# Reading mutations in an antibody against an HMA domain

The target is an HMA (heavy-metal-associated) domain-containing protein from a Planctomycetota bacterium.

Target sequence: MLRYAVSNLGPETSQGNQEKLLAALRTVEGIKDISLTPAQKEITFNINGPEPKVKVLHAACATAGFTLGNRM

The binder is an antibody Fv, with its heavy and light chains each numbered sequentially as shown.

Starting design: VH: QVQLQQSGSEMARPGASVKLPCKASGDTSINYYSHWVKQRHGHGPEWIGNILVFLNFANYAEKFKNKVTLTVDRSSRTVYMHLSRLTSEDSAVYYCTREYVYTDDIYWGQGTSLTVSS VL: DILMTQTPLSLPVSLGDQASISCRSSQNLLDSNGAPEFEWYLQRPGQSPKLLIYKISNRDSGVPDRFSGSGSGTDFTLKISRVEAEDLGIYYCFQEVVFPATFGGGTKLEIK

Folding the sequences together gives this model.
Amino acid sequence: MLRYAVSNLGPETSQGNQEKLLAALRTVEGIKDISLTPAQKEITFNINGPEPKVKVLHAACATAGFTLGNRM
Amino acid sequence: QVQLQQSGSEMARPGASVKLPCKASGDTSINYYSHWVKQRHGHGPEWIGNILVFLNFANYAEKFKNKVTLTVDRSSRTVYMHLSRLTSEDSAVYYCTREYVYTDDIYWGQGTSLTVSS
Amino acid sequence: DILMTQTPLSLPVSLGDQASISCRSSQNLLDSNGAPEFEWYLQRPGQSPKLLIYKISNRDSGVPDRFSGSGSGTDFTLKISRVEAEDLGIYYCFQEVVFPATFGGGTKLEIK
Repeated sequence: MLRYAVSNLGPETSQGNQEKLLAALRTVEGIKDISLTPAQKEITFNINGPEPKVKVLHAACATAGFTLGNRM
Repeated sequence: QVQLQQSGSEMARPGASVKLPCKASGDTSINYYSHWVKQRHGHGPEWIGNILVFLNFANYAEKFKNKVTLTVDRSSRTVYMHLSRLTSEDSAVYYCTREYVYTDDIYWGQGTSLTVSS
Repeated sequence: DILMTQTPLSLPVSLGDQASISCRSSQNLLDSNGAPEFEWYLQRPGQSPKLLIYKISNRDSGVPDRFSGSGSGTDFTLKISRVEAEDLGIYYCFQEVVFPATFGGGTKLEIK
């Protein structure tokens, strides 16, 4: 299981914006079981195939208005 | 083996716009960055920007933000670089590249020579 | 933006010499998923740039083993163990870890 910080994800993030983030991350091939933990400002997922490049994950988050941070 | 198809030469007048294509033969993947590079005669290459095709998500160098727009035509599987308000400073060779996101494969086109003159 | 500074600007050599080209980034190039996306290109006169090394130290297909890349953080090096005539041209380092991606200013490898 991989874990990344998402600096502008938090308990204040609307359900609609959380769904946008999930939808964007679901477009990335090779990841599954995507979970948002707004209280921790994190996302988690499992790898199902080659591990995606960080810049691809960053781009997916950015399309939904979120900033990917460091891997935990 | 992927080969990137670019137009060989393009001519334009100052003030006009041009649309430079980049297309791959024999590949249907959308899981790639298309990067664009400018090189003026006698100068080093400059990164213009890119587009991550499956997200339709573009990044631009600040110098090119108000000059360049990158678009994808999914039906023709072609990436276009649009240059606007052309000047003689835009005369250069423009390369497209393709960087696949799930492999280490990077391919370069042979470039389009753009000439802007009155 | 990350500034990529290459030294030397010009490197005159004799055939068979070892050559060493340096590239320094203005920021650490970090990638939590592995080696950062740092590349070396060779541009011969009248040709498009040719990829030599990707992810700091991996040779592209068909690149001779006399080429080697190394480095980390801000300091990166390309070495050519025995320069051949086909190696002459301008070498560029390139980072795509952080957008905007940036090229170095170039190092011209030439016969003295």

The site centres on a target helix bearing Val54, Lys55, Val56, His58, Ala59, Ala60, Ala62 and Thr63. Around it lie the loop from Pro50 to Lys53, the stretch from Thr27 to Glu29, the loop from Gly69 to Arg71, and Tyr4 on a strand. Below, binder residues are labelled heavy or light, and all others belong to the target.

Nothing here is measured in a lab: structures and outcomes alike are computed predictions.

## Heavy Tyr33Glu + Tyr102Gly

Problem: Heavy Tyr33, in CDR-H1, rests against Lys55 and hydrogen-bonds to its backbone. Heavy Tyr102, in CDR-H3, bonds to the Glu29 backbone and lies against Glu29 and Pro50. What happens when they become glutamate and glycine?

Solution: The candidate is predicted to impair binding severely, and the starting design stays. No reliable binding arrangement emerges. Losing two rings that both pack and hydrogen-bond probably outweighs any attraction between glutamate and Lys55, though the two mutations cannot be judged separately.

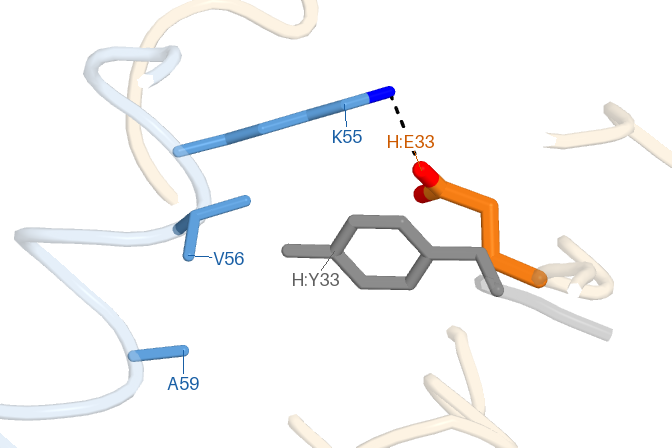
Heavy Tyr33Glu is shown near Lys55, Val56 and Ala59, with the old side chain gray, the new one orange and target residues blue. Each close-up shows one of several predicted models, with close polar atoms joined by dashes; the text follows the consensus of the predictions, so the two can differ.

## Light Val98Leu

Problem: Light Val98, in CDR-L3, has no lasting contact with the target. What does a slightly longer hydrophobic side chain do here?

Solution: The candidate performs about the same in silico and is not kept. Leucine also stays clear of the target, which probably explains the tie. Elsewhere, light Glu37 gains packing against Lys55, while heavy Tyr100 loses its backbone hydrogen bond to Lys53.

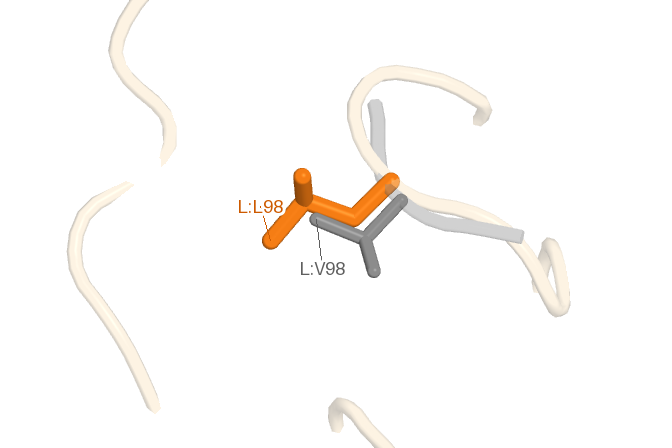
Light Val98Leu is shown, with no target residue close enough to draw.

## Heavy Leu52Trp

Problem: Heavy Leu52, in CDR-H2, sits against Val56 on the target helix. How does tryptophan fare on this hydrophobic patch?

Solution: The modelled interface deteriorates sharply, so leucine stays. The candidate cannot be placed on the target with confidence. The large, rigid indole probably does not fit the space that leucine fills.

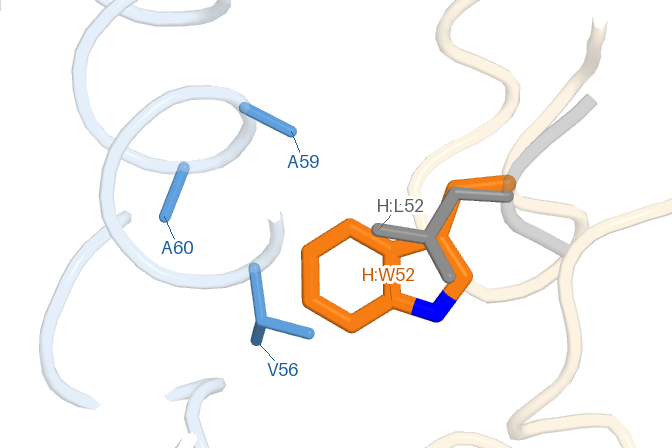
Heavy Leu52Trp is shown beside Val56, Ala59 and Ala60.

## Heavy Tyr102Phe

Problem: Heavy Tyr102 packs against Glu29 and Pro50 and hydrogen-bonds to the Glu29 backbone. Phenylalanine keeps the ring and drops the hydroxyl. How much does that matter?

Solution: This candidate is expected to be a much weaker binder and is set aside. Its position on the target becomes uncertain. Since only the hydroxyl is removed, its hydrogen bond probably anchors this loop, which would also fit the result for the glycine-containing candidate.

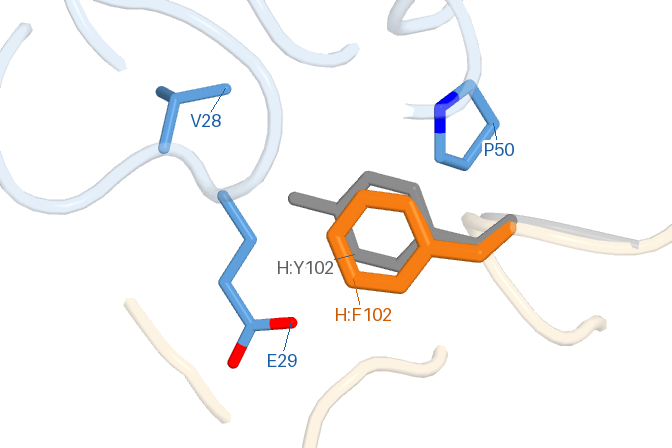
Heavy Tyr102Phe, laid onto the earlier design's pose, is shown near Val28, Glu29 and Pro50.

## Light Glu37Asn

Problem: Light Glu37, in CDR-L1, touches Lys53 and forms salt bridges with Lys53 and Lys55. What follows from substituting a shorter, neutral amide?

Solution: The candidate underperforms in silico, and the starting design remains the best design so far. No dependable pose is found. Asparagine cannot form salt bridges, which is the likely cost while this position engages both lysines.

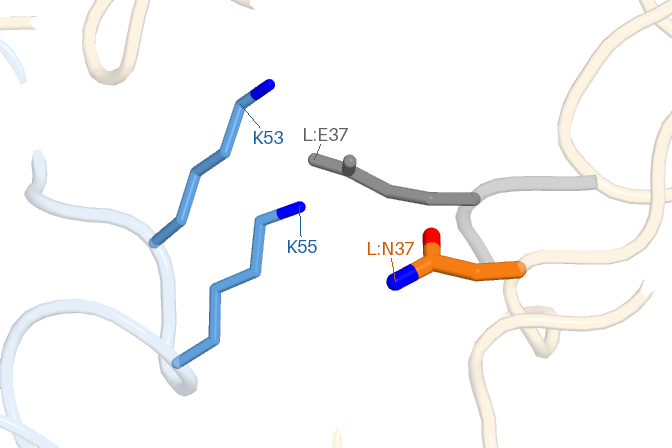
Light Glu37Asn is shown with Lys53 and Lys55.

## Heavy Asn31Pro + Tyr33Thr

Problem: In CDR-H1, heavy Asn31 hydrogen-bonds to Glu29, while heavy Tyr33 holds Lys55 through packing and a backbone bond. How does the loop respond to proline and threonine?

Solution: The pair is predicted to impair binding greatly and is dropped. The modelled complex is too uncertain for contacts to be read. Proline cannot donate a hydrogen bond and restricts the backbone, and threonine lacks tyrosine's reach. Either could be responsible.

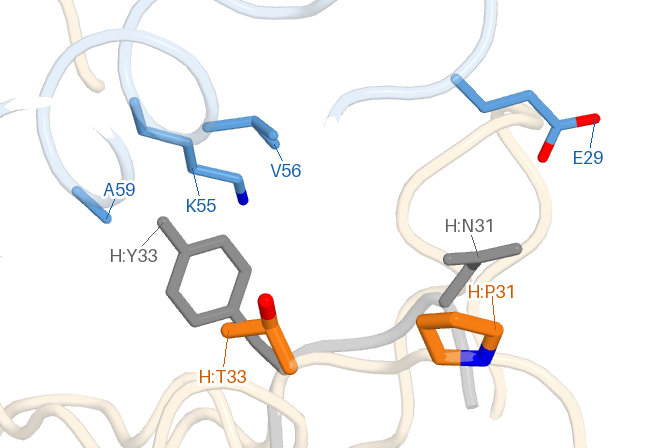
Heavy Asn31Pro + Tyr33Thr is shown near Glu29, Lys55, Val56 and Ala59.

## Heavy Val101Ala

Problem: Heavy Val101, in CDR-H3, packs against Val56. What is the effect of trimming it to a single methyl group?

Solution: The modelled interface improves greatly, and this becomes the best design so far. Heavy Ala101 gives up the Val56 contact and forms a backbone-to-backbone hydrogen bond with Lys53. Heavy Thr103 gains a backbone bond to Lys53, heavy Tyr102 reaches Glu51, and light Ser32 bonds to Asn70. The branched valine probably holds the loop away from the target, whereas alanine lets it settle closer.

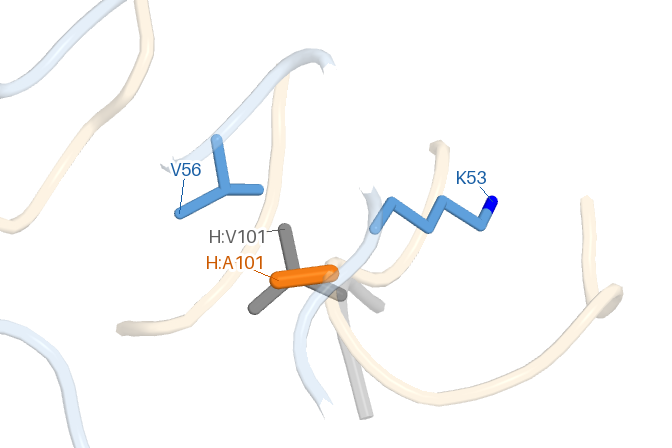
Heavy Val101Ala is shown beside Lys53 and Val56.

## Light Val98Leu with heavy Ala101 in place

Problem: In the updated design, light Val98 still makes no steady target contact. Does leucine behave differently in this setting?

Solution: Predicted binding is essentially unchanged, and the mutation is not adopted. Leucine again finds no partner on the target, so the position seems indifferent to this swap.

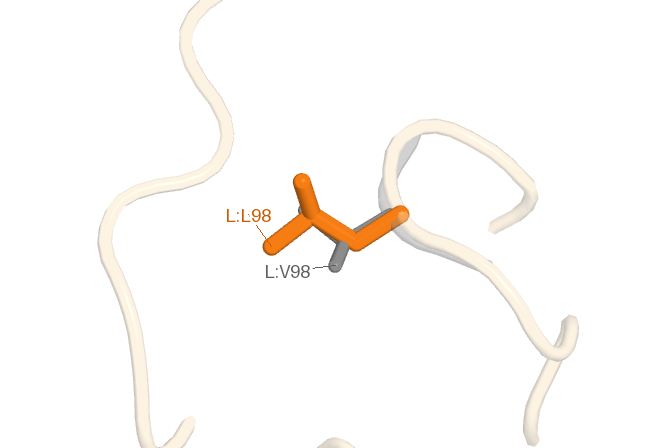
Light Val98Leu is shown, with no target residue near enough to appear.

## Heavy Glu99Leu + Thr103Phe and light Ser32Arg + Asn33Met

Problem: Heavy Glu99 forms salt bridges with Lys53 and Lys55, and the heavy Thr103 backbone bonds to Lys53. Light Ser32 bonds to Asn70, while light Asn33 touches Val54 and bonds to the Arg71 backbone. What do these four replacements do together?

Solution: A far weaker binder is expected, so none is carried forward. The candidate finds no convincing placement. It removes a negative charge beside two lysines, adds a positive one near Arg71 and puts bulk into closely fitted loops. Each is a plausible cause, but none is isolated.

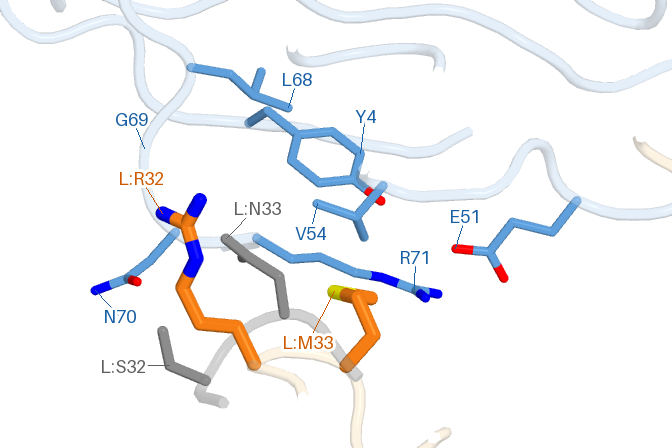
Light Ser32Arg + Asn33Met is shown among Tyr4, Val54, Asn70, Arg71 and neighbouring target residues.

## Heavy Phe54Asn and light Glu96Gln

Problem: Heavy Phe54, in CDR-H2, covers Thr27, Val28 and Val56. Light Glu96, in CDR-L3, forms a salt bridge with Lys55. How do neutral amides fare at both positions?

Solution: The candidate underperforms by a wide margin in silico and is discarded. Heavy Asn54 makes no steady contact, and light Gln96 keeps only a hydrogen bond to Lys55. Heavy Tyr102 also loses Glu51, and light Ser32 loses Asn70. Both the lost hydrophobic cover and the lost charge may contribute.

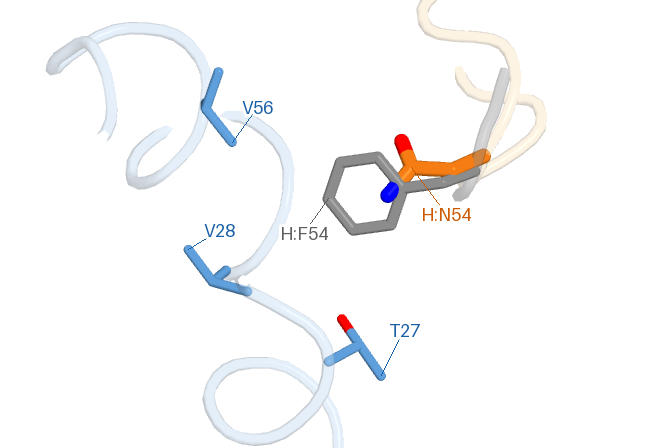
Heavy Phe54Asn is shown near Thr27, Val28 and Val56.

## Heavy Glu99Tyr

Problem: Heavy Glu99, in CDR-H3, pairs with both Lys53 and Lys55. Tyrosine can hydrogen-bond to a lysine or lie along its side chain. How does it compare?

Solution: This mutation is predicted to impair binding heavily, so glutamate stays. No trustworthy pose remains. As with leucine earlier, the negative charge is gone, which suggests that the lysines need it here. The ring's bulk may add to the cost.

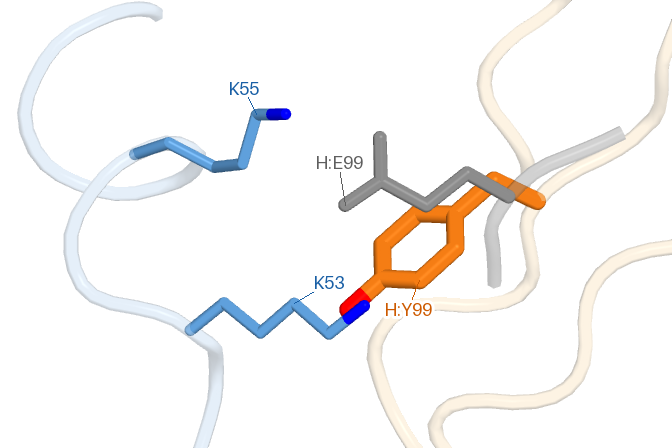
Heavy Glu99Tyr, laid onto the earlier design's pose, is shown with Lys53 and Lys55.

## Heavy Tyr100Asp and light Val98Leu

Problem: Heavy Tyr100, in CDR-H3, contacts Lys53 through a backbone hydrogen bond, and light Val98 has no regular target partner. What comes of aspartate at the first position and leucine at the second?

Solution: The candidate outperforms the best design so far in silico, and both mutations are carried forward. Heavy Asp100 keeps the backbone bond, and light Leu98 remains out of contact. Leucine alone makes no difference on this same background, so aspartate is the likelier cause. No new contact explains the gain, but extra negative charge may suit this lysine-rich site.

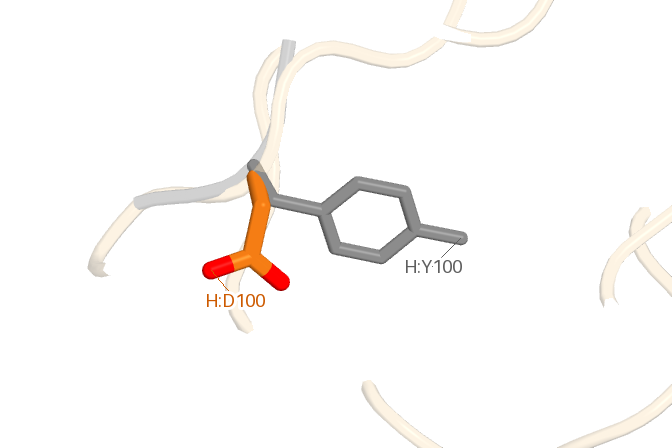
Heavy Tyr100Asp is shown, with no target residue close enough to draw.

## Heavy Tyr33Lys + Phe54Tyr + Leu55Ile + Tyr102Arg

Problem: Heavy Tyr33 holds Lys55, and heavy Phe54 covers Thr27, Val28 and Val56. Heavy Leu55 lies along Ala59, Ala60 and Thr63, while heavy Tyr102 bonds to Glu29 and packs against it and Pro50 through Pro52. What results from two basic substitutions and two conservative ones?

Solution: The modelled interface deteriorates drastically, and all four are left behind. The candidate has no well-defined pose. Replacing both tyrosines with positive charges near the target's lysines is a likely cause, but the subtler CDR-H2 mutations cannot be assessed separately.

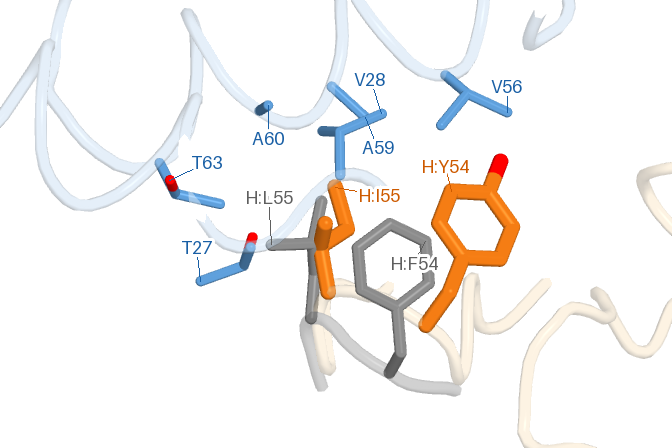
Heavy Phe54Tyr + Leu55Ile, laid onto the earlier design's pose, is shown near Thr27, Val28, Val56, Ala59, Ala60 and Thr63.

## Heavy Thr28Asn and light Glu37Gln + Phe38Leu + Glu96Asp

Problem: Heavy Thr28 and light Phe38, in the first CDR of each chain, have no steady target contacts. Light Glu37 now only grazes Lys55, while light Glu96 forms a salt bridge with it. How does this combination fare?

Solution: The candidate is expected to be a stronger binder and becomes the best design so far, with all four mutations. Light Asp96 keeps the salt bridge, and the other three new residues make no steady contact. Heavy Glu99 gains packing against Lys55, and light Asp31 and Ser32 against Val54.

The shorter acid may allow a closer fit, but no single mutation can be credited. Losing the charge of light Glu37 is probably tolerable now because, unlike when asparagine is tried, its salt bridges are already gone.

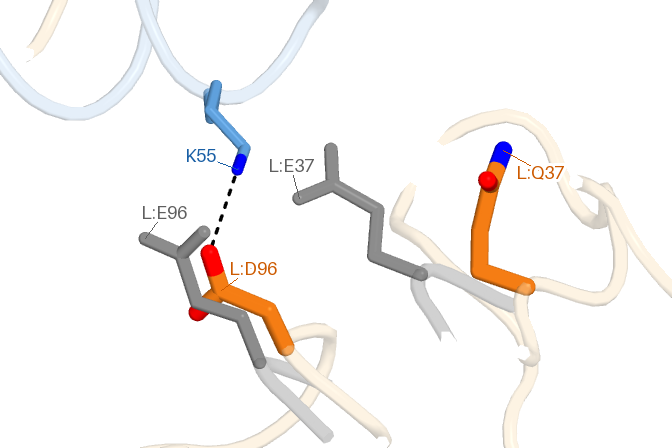
Light Glu37Gln + Glu96Asp is shown with Lys55.

## Light Leu30Val

Problem: Light Leu30, in CDR-L1, does not regularly touch the target, although the residues just after it do. What does a smaller, branched side chain change?

Solution: The modelled interface holds about level, and leucine is retained. Valine makes no steady contact either, and the loop seems to tolerate both.

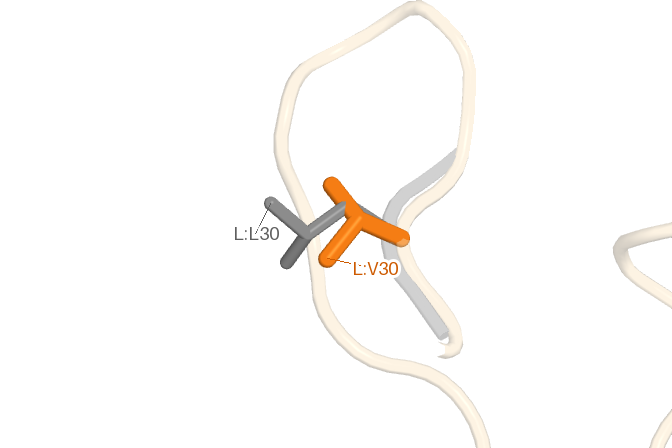
Light Leu30Val is shown, with no target residue within drawing range.

## The resulting design

The best design overall carries heavy Thr28Asn + Tyr100Asp + Val101Ala and light Glu37Gln + Phe38Leu + Glu96Asp + Val98Leu. It far outperforms the starting design in silico, and its interface is predicted with confidence.

Final design: VH: QVQLQQSGSEMARPGASVKLPCKASGDNSINYYSHWVKQRHGHGPEWIGNILVFLNFANYAEKFKNKVTLTVDRSSRTVYMHLSRLTSEDSAVYYCTREDAYTDDIYWGQGTSLTVSS VL: DILMTQTPLSLPVSLGDQASISCRSSQNLLDSNGAPQLEWYLQRPGQSPKLLIYKISNRDSGVPDRFSGSGSGTDFTLKISRVEAEDLGIYYCFQDVLFPATFGGGTKLEIK

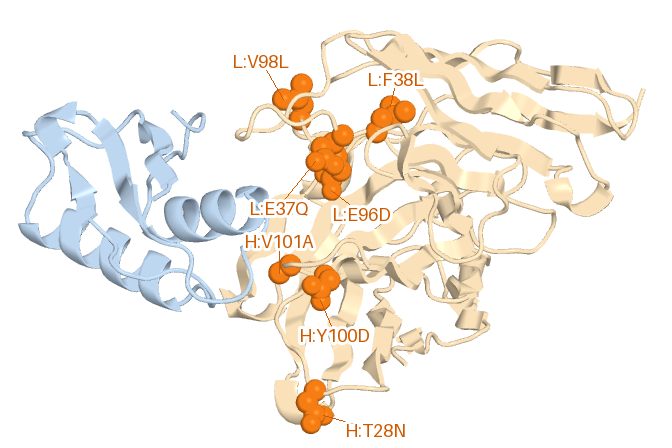
The whole final complex is shown with the target pale blue, the binder pale orange and side chains that differ from the start as orange spheres.

## What this target wants from a binder

The predictions favor acidic side chains facing the lysines: heavy Glu99 for Lys53 and Lys55, and light Asp96 for Lys55. They also favor a CDR-H3 whose backbone hydrogen-bonds to Lys53 through heavy Asp100, Ala101 and Thr103, with a small side chain at heavy position 101.

Along the helix and the adjoining Thr27 and Val28, the preferred designs keep the hydrophobic cover of heavy Leu52, Phe54, Leu55 and Phe57. They keep heavy Tyr33 on Lys55, heavy Asn31 on Glu29, and heavy Tyr102, hydroxyl included, on the Glu29 backbone. At the other edge, small polar light residues Asp31, Ser32 and Asn33 pack against Val54, with the serine bonding to His58 and Arg71 and the asparagine to Tyr4.

The predictions disfavor tryptophan at heavy position 52, phenylalanine at heavy position 102, and neutralizing an acid that is engaged in a salt bridge. Candidates that add positive charge also fare poorly, though only in combination with other mutations. Conservative swaps at light positions 30 and 98, away from the target, make little predicted difference.